The target is a macrophage migration inhibitory factor family protein from Marinomonas, possibly a single domain of it. The site spans two helical stretches and an adjoining loop, mixing charged and nonpolar side chains.

Target sequence: MFRIRVRGLPFEDLEFLSERLIRKLASLTDLPASLFTLEYEKSIYLSVAGASSGFPYFEISWLNSSPQLKPKIATSIEELVRTAVEPQQEIVVVFHDIDEQNYFKNGKHV

The binder is a nanobody, numbered sequentially rather than by an antibody scheme.

Starting sequence: QVQLVESGGGLVQVGGSLRLSCVVSGSISSNSAFGWYRQAPGKRREMVADIFANGDADYAGSVKGRFTISRDNAKKTSYLQMNNVKPEDTGVYYCRLLNRGTYWGQGTQVTVSS

A model of the two together, with the target as the first chain:
């Protein structure tokens, strides 16, 4: 299980990048592409000055993660997303490691 | 200051061929990507094909096997070769460039006649 939740990027841009993103990450992790889910989340970013455009924010939930791969995953996401955004735009990637004991599918451990 | 100019649209008979071009003015990054989209009257714009700088290409199911996307990095140009065209291919074709930002051309009309 490798779940990617994305905010702060227009749907059409994420859709354009989606297949290549999944293929790249599956190759890096040596996991089948079927284990990957990519979710678009529409969001409104707020600050002390009111509404803002926000920034691309990638939240990755990863079952039995390989911490040594995290830098390469983060840079690969940045490289692909940078094609769609301005050079100065922040791109944030956050990892949530999931232990096997905390993951149930259809009421059972996987 | 990146601009895209499409050309090559026009009238084509069913079963015929047409080649569209999209020329970029300005800087283009080494990891840029081109996309071709089309919009028929009364319909939303849809993806037709895309191609990344390394030559990886993808196609909508409705055009796979009939259309070919390519790019010439030295000329900063993408091509869409449309073969065996059908009436449903009629529409305005737009070039899209992902190049540290998203850029769109103004479109070129393709009309397929019987």
């Amino acid at each position: 299980m490798f779940r990617i939740r994305v905010r702060g990027l227009p749907f059409e841009d994420l859709e354009f990048l989606s297949e290549r993103l999944i293929r790249k990450l599956a190759s890096l992790t040596d996991l089948p592409a079927s284990l990957f889910t990519l979710e678009y989340e529409k969001s409104i970013y707020l600050s002390v000055a009111g509404a803002s455009s926000g920034f691309p924010y990638f939240e990755i939930s990863w079952l039995n993660s390989s911490p040594q791969l995290k830098p390469k995953i983060a840079t690969s996401i940045e490289e692909l997303v940078r094609t769609a955004v301005e050079p100065q735009q922040e791109i944030v990637v956050v990892f949530h490691d999931i232990d096997e004991q905390n993951y149930f599918k259809n009421g059972k451990h996987v | 200051q990146v601009q895209l100019v499409e050309s090559g649209g026009g009238l084509v008979q069913v079963g015929g061929s047409l080649r569209l071009s999209c020329v970029v003015s300005g800087s283009i990054s080494s990891n840029s990507a081109f996309g071709w989209y089309r919009q028929a009257p009364g319909k939303r714009r849809e993806m037709v094909a895309d191609i990344f700088a390394n030559g990886d290409a993808d196609y909508a199911g409705s055009v796979k096997g009939r259309f070919t996307i390519s790019r010439d990095n030295a000329k900063k140009t993408s091509y869409l070769q449309m073969n065996n065209v059908k009436p449903e291919d009629t529409g305005v074709y737009y070039c899209r460039l992902l190049n540290r930002g998203t850029y769109w051309g103004q479109g070129t009309q393709v009309t397929v006649s019987s």

All structures and binding outcomes here are computed, not measured. Each mutant is made from and compared with the incumbent, the best design so far. Substitutions always refer to the binder.

## Mutant 1

What does Phe34Pro do in CDR1?

Result: It is predicted to diminish binding sharply, leaving no reliable placement on the target. Phe34 only grazes target Phe16, so it may matter mainly to the nanobody's own fold.

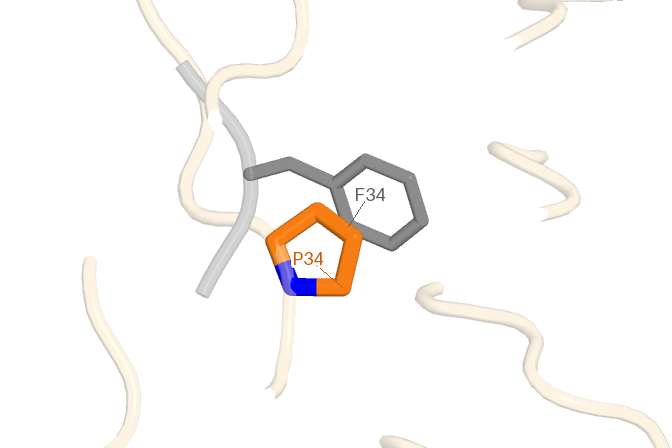
Phe34Pro, with no target residue near enough to draw; close-ups show old side chains gray, new ones orange and target residues blue. Throughout, dashed lines are the polar contacts of just the one model drawn; the text counts only contacts that most of the models share.

## Mutant 2

How does Gly35Asp + Asp56Tyr fare?

Result: It ranks far worse, with no dependable binding mode. Tyrosine cannot keep Asp56's salt bridges to target Arg20 and Arg23, and Asp35 adds charge near target Phe16. Either could be responsible.

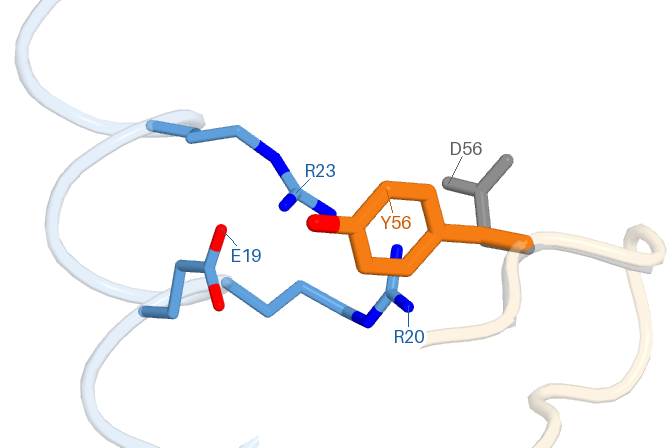
Asp56Tyr, overlaid on the incumbent's pose, with target Glu19, Arg20 and Arg23.

## Mutant 3

What follows from Phe52Trp + Asp56Glu + Asp58Asn + Arg100Tyr?

Result: The set is predicted to boost binding and becomes the incumbent. In CDR2, the larger Trp52 keeps phenylalanine's contacts with target Phe16, Leu17 and Arg20 and also reaches Leu80 and Thr83. Glu56 preserves the salt bridges. Asn58 removes a like charge beside target Glu19, as CDR3's Tyr100 does beside target Arg82. Binder Tyr37 now meets target Phe16, while binder Asn31 stops resting on target Thr83. Fuller packing and less repulsion plausibly help, but no substitution is isolated.

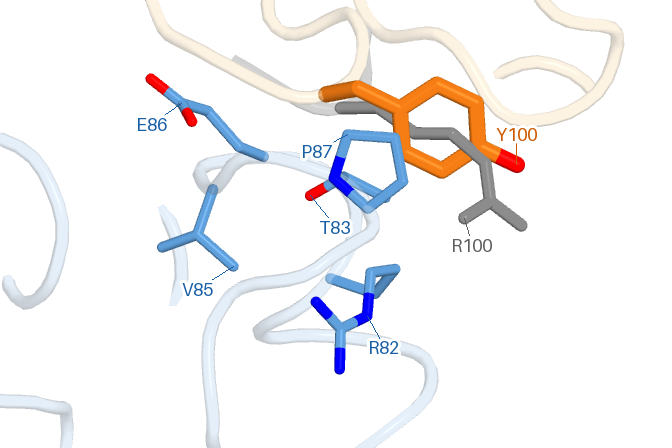
Arg100Tyr with target Arg82, Thr83, Glu86 and Pro87.

## Mutant 4

What is the effect of Phe34Tyr?

Result: The predicted effect is strongly negative, and the complex cannot be modelled with confidence. Phe34's faint target contact does not explain this; perhaps the nanobody's interior cannot accept even an added hydroxyl.

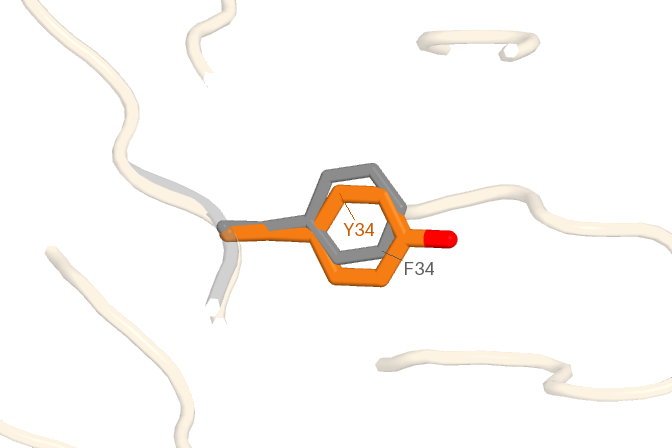
Phe34Tyr, overlaid on the incumbent's pose, with no target residue near enough to draw.

## Mutant 5

Where does Ala33Ile + Leu98Tyr rank?

Result: Far worse, with no credible docking. Ala33 and Leu98 both lie against target Phe16, and Leu98 also meets Thr83 and Ala84. Enlarging both may overcrowd this patch.

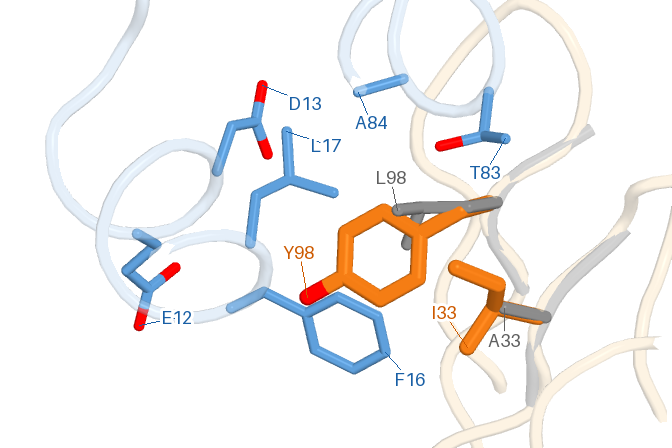
Leu98Tyr and Ala33Ile, overlaid on the incumbent's pose, with target Phe16, Leu17, Thr83 and Ala84.

## Mutant 6

What happens with Phe34Met + Asp50Trp + Leu98Ile + Tyr100Gln?

Result: The set is predicted to destabilize the complex greatly, leaving its geometry uncertain. Asp50 touches target Phe16 and, in the incumbent, pairs with Arg20, a salt bridge tryptophan cannot make. Gln100 gives up the ring lying against target Arg82 and Pro87. Changes at 34 and 98 further cloud the cause.

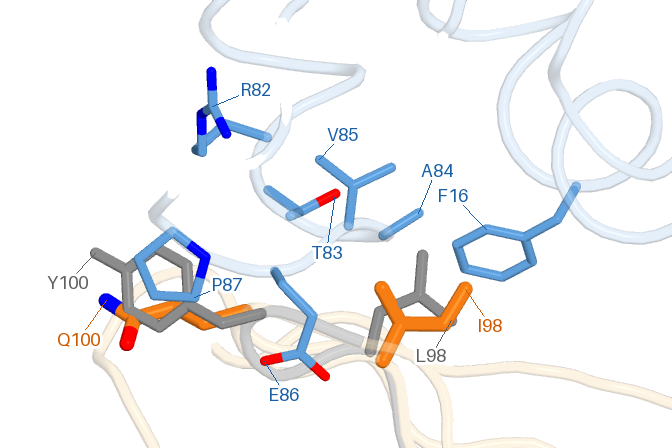
Tyr100Gln and Leu98Ile with target Phe16, Arg82, Thr83 and Pro87.

## Mutant 7

How does CDR3 respond to Asn99Ser + Thr102Ser?

Result: The pair ranks better and is carried forward. Ser99 keeps the backbone hydrogen bond to target Thr83, and Ser102 the hydrogen bond to target Asp13. These unchanged contacts do not explain the gain.

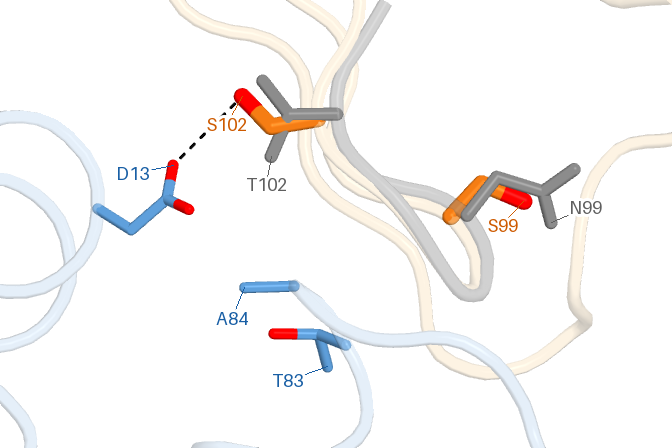
Thr102Ser and Asn99Ser with target Asp13, Thr83 and Ala84.

## Mutant 8

What comes of Trp52Asp + Glu56Gln + Arg96Ile + Gly101Leu?

Result: Predicted binding diminishes greatly, and no trustworthy arrangement emerges. The set removes Trp52's broad nonpolar surface, Glu56's charge facing target Arg20 and Arg23, and Arg96's salt bridge to target Asp13. Leu101 also adds bulk where the backbone bonds to target Thr83. Any of these might contribute.

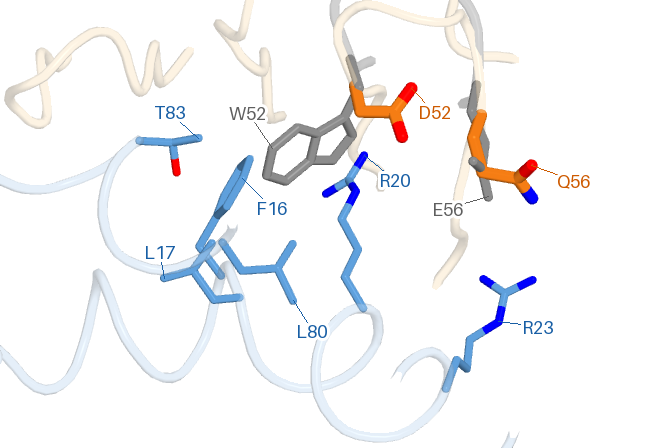
Trp52Asp and Glu56Gln with target Phe16, Leu17, Arg20 and Arg23.

## Mutant 9

What does Asn54Asp change in CDR2?

Result: It is predicted to stabilize the complex and becomes the incumbent. Asn54 has no consistent target contact, whereas the similarly sized but negative Asp54 forms a salt bridge with target Arg20, the likely source of the gain. Binder Asn31 also regains its packing against target Thr83.

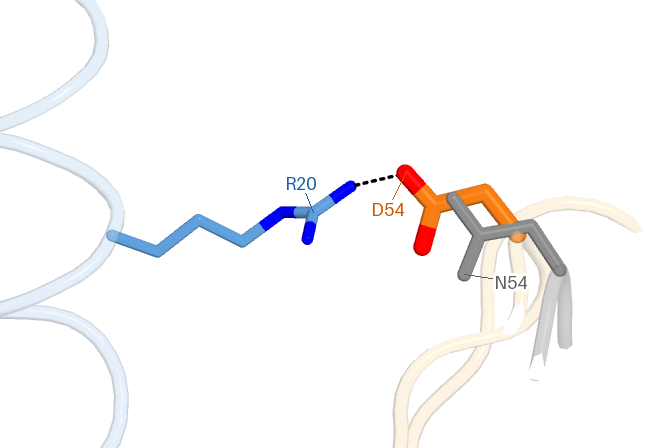
Asn54Asp with target Arg20.

## Mutant 10

How does Gly35Ala + Arg96Pro + Gly101Pro + Ser102Asp compare?

Result: It ranks far worse and cannot be placed reliably. Proline cannot reproduce Arg96's bonds to target Glu12 and Asp13, and lacks a backbone NH at 101, where glycine bonds to target Thr83. Asp102 may also repel target Asp13.

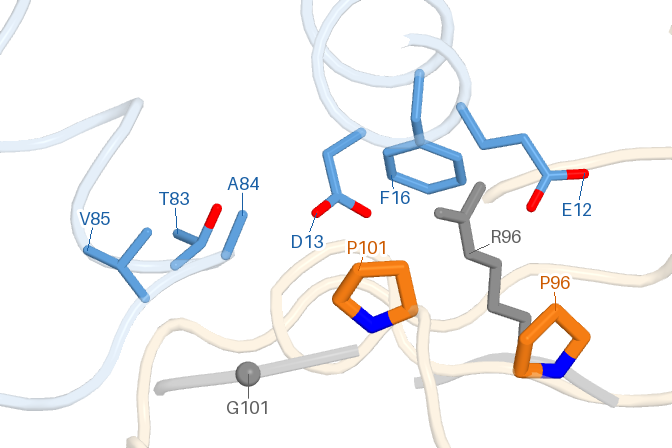
Arg96Pro and Gly101Pro, overlaid on the incumbent's pose, with target Glu12, Asp13, Phe16 and Thr83.

## Mutant 11

What does Gly35Trp + Trp52Asp + Arg96Tyr + Tyr100Phe do?

Result: The predicted effect is heavily negative, with no convincing bound structure. Losing Trp52's ring and Arg96's charge while adding bulk at 35 could each hurt, so the milder Tyr100Phe cannot be judged separately.

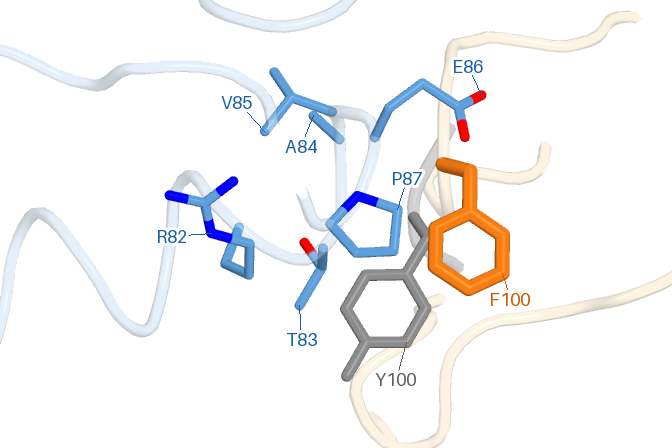
Tyr100Phe with target Arg82, Thr83, Glu86 and Pro87.

## Mutant 12

How does Asn31Lys + Phe34Tyr + Leu98Gly + Ser102Asp fare?

Result: It is predicted to destabilize the complex severely, leaving the docking unresolved. Phe34Tyr, very costly alone, may suffice. The mutant also replaces Asn31, which hydrogen-bonds to target Glu79's backbone, strips away Leu98's nonpolar side chain and puts an acid by target Asp13.

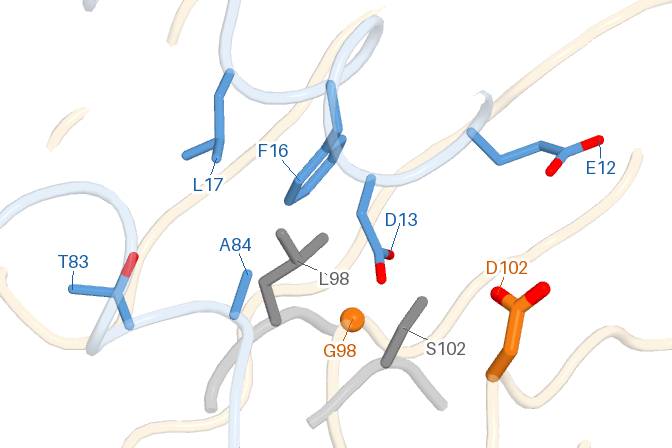
Leu98Gly and Ser102Asp with target Asp13, Phe16, Leu17 and Thr83.

## Mutant 13

What follows from Phe34Leu + Glu56Gly + Tyr100Phe + Ser102Gly?

Result: A far worse ranking, without a dependable model of the complex. The glycines remove Glu56's acid, paired with target Arg20 and Arg23, and Ser102's hydroxyl near target Asp13. Replacing Phe34 may add to the cost.

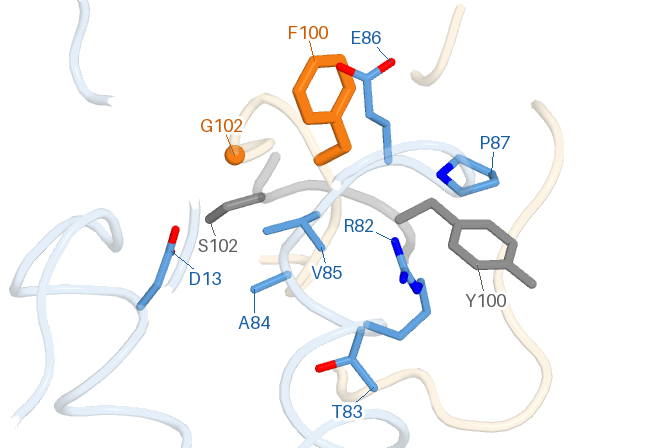
Tyr100Phe and Ser102Gly, overlaid on the incumbent's pose, with target Asp13, Arg82 and Pro87.

## Mutant 14

What happens with Asp54Gln + Leu98Pro + Ser99Gly + Gly101Ala?

Result: The set is predicted to diminish binding greatly. The binder shifts: residues 99 and 101 trade their backbone bonds to target Thr83 for contacts around target Asp13. Gln54 loses the bridge to target Arg20, Pro98 misses target Leu17, and binder Asn31 and Asp50 lose contacts too. The new contacts apparently cannot compensate.

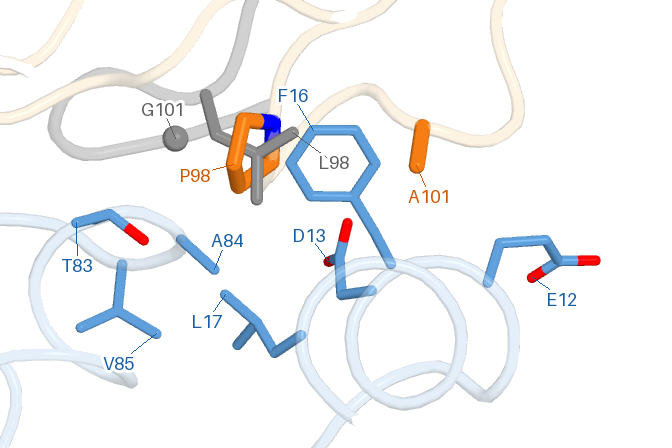
Leu98Pro and Gly101Ala with target Glu12, Asp13, Phe16 and Thr83.

## Mutant 15

Where does Leu98Trp rank?

Result: It ranks worse. Trp98 keeps target Phe16, Thr83 and Ala84 and gains a hydrogen bond to Asp13, but loses Leu17. Binder Arg96 swaps its packing and backbone bond with target Glu12 for a salt bridge, and binder Tyr100 loses target Glu86. Leucine's fit seems to outweigh the new polar bonds.

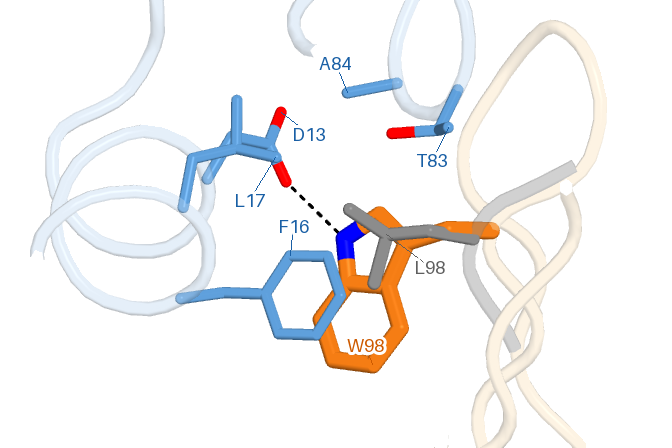
Leu98Trp with target Asp13, Phe16, Leu17, Thr83 and Ala84.

## Mutant 16

What comes of Ala33Tyr + Trp52Tyr + Leu98Asn + Ser102Glu?

Result: The predicted effect is strongly negative, and the binder's position is uncertain. Three residues covering target Phe16 change size or polarity together, while Glu102 brings negative charge toward target Asp13. Their effects cannot be separated.

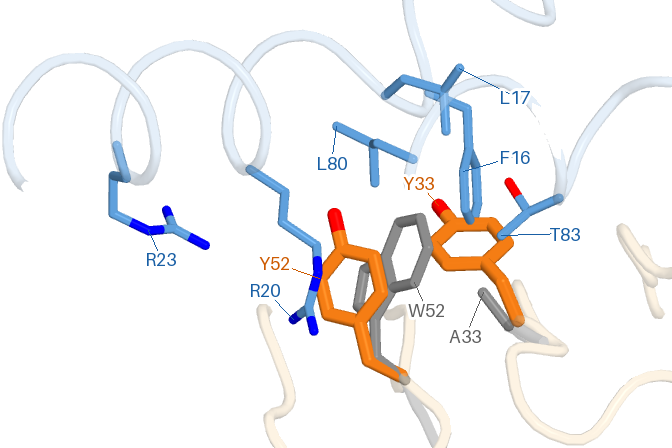
Trp52Tyr and Ala33Tyr, overlaid on the incumbent's pose, with target Phe16, Leu17, Arg20 and Leu80.

## Mutant 17

What does Gly35Met do?

Result: It is predicted to diminish binding. Met35 presses against target Phe16, which glycine only skims, but binder Tyr100 loses target Glu86. A side chain here may disturb the fit elsewhere.

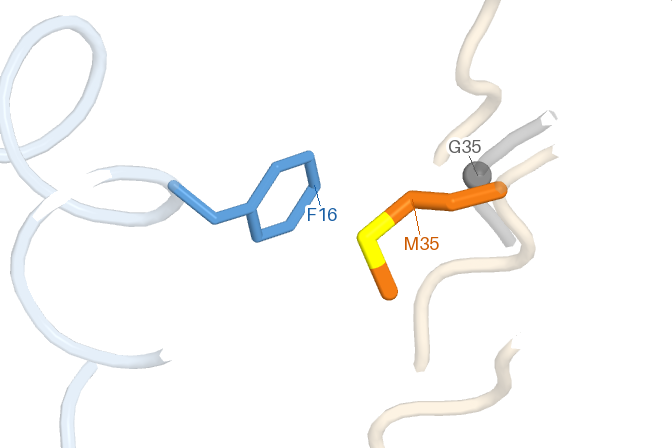
Gly35Met with target Phe16.

## What this target wants

The best design is mutant 9, carrying Phe52Trp + Asn54Asp + Asp56Glu + Asp58Asn + Asn99Ser + Arg100Tyr + Thr102Ser. It ranks far better than the start, with moderate confidence in its predicted interface.

Final sequence: QVQLVESGGGLVQVGGSLRLSCVVSGSISSNSAFGWYRQAPGKRREMVADIWADGEANYAGSVKGRFTISRDNAKKTSYLQMNNVKPEDTGVYYCRLLSYGSYWGQGTQVTVSS

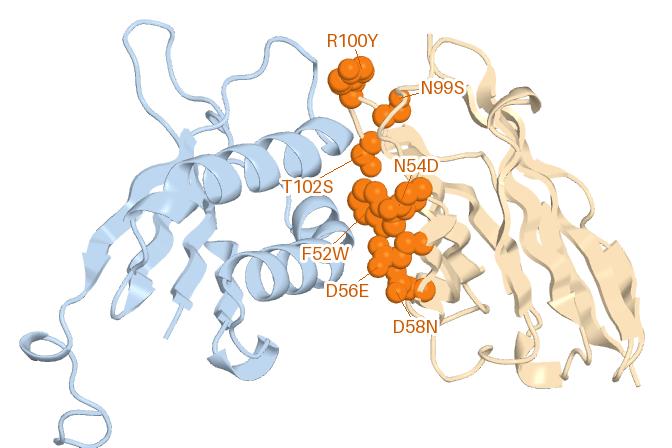
The final complex, target pale blue and binder pale orange, with side chains that differ from the start as orange spheres.

The predictions favor covering target Phe16 and its neighbors with a small Ala33, a broad aromatic Trp52 and an aliphatic Leu98. They favor matched charges: binder acids at 54 and 56 for target Arg20, the latter also reaching Arg23, and binder Arg96 and a hydroxyl at 102 for target Asp13. Binder residues 99 to 101 hold target Thr83 through their backbone, with Tyr100 lying against the target's Arg82 and Pro87. Only positions 34, 35, 54 and 98 are tested singly, so the other preferences are less certain.

The predictions disfavor replacing Phe34, adding a side chain at 35 or enlarging Leu98. More tentatively, they argue against like charges facing target Asp13, Glu19 or Arg82.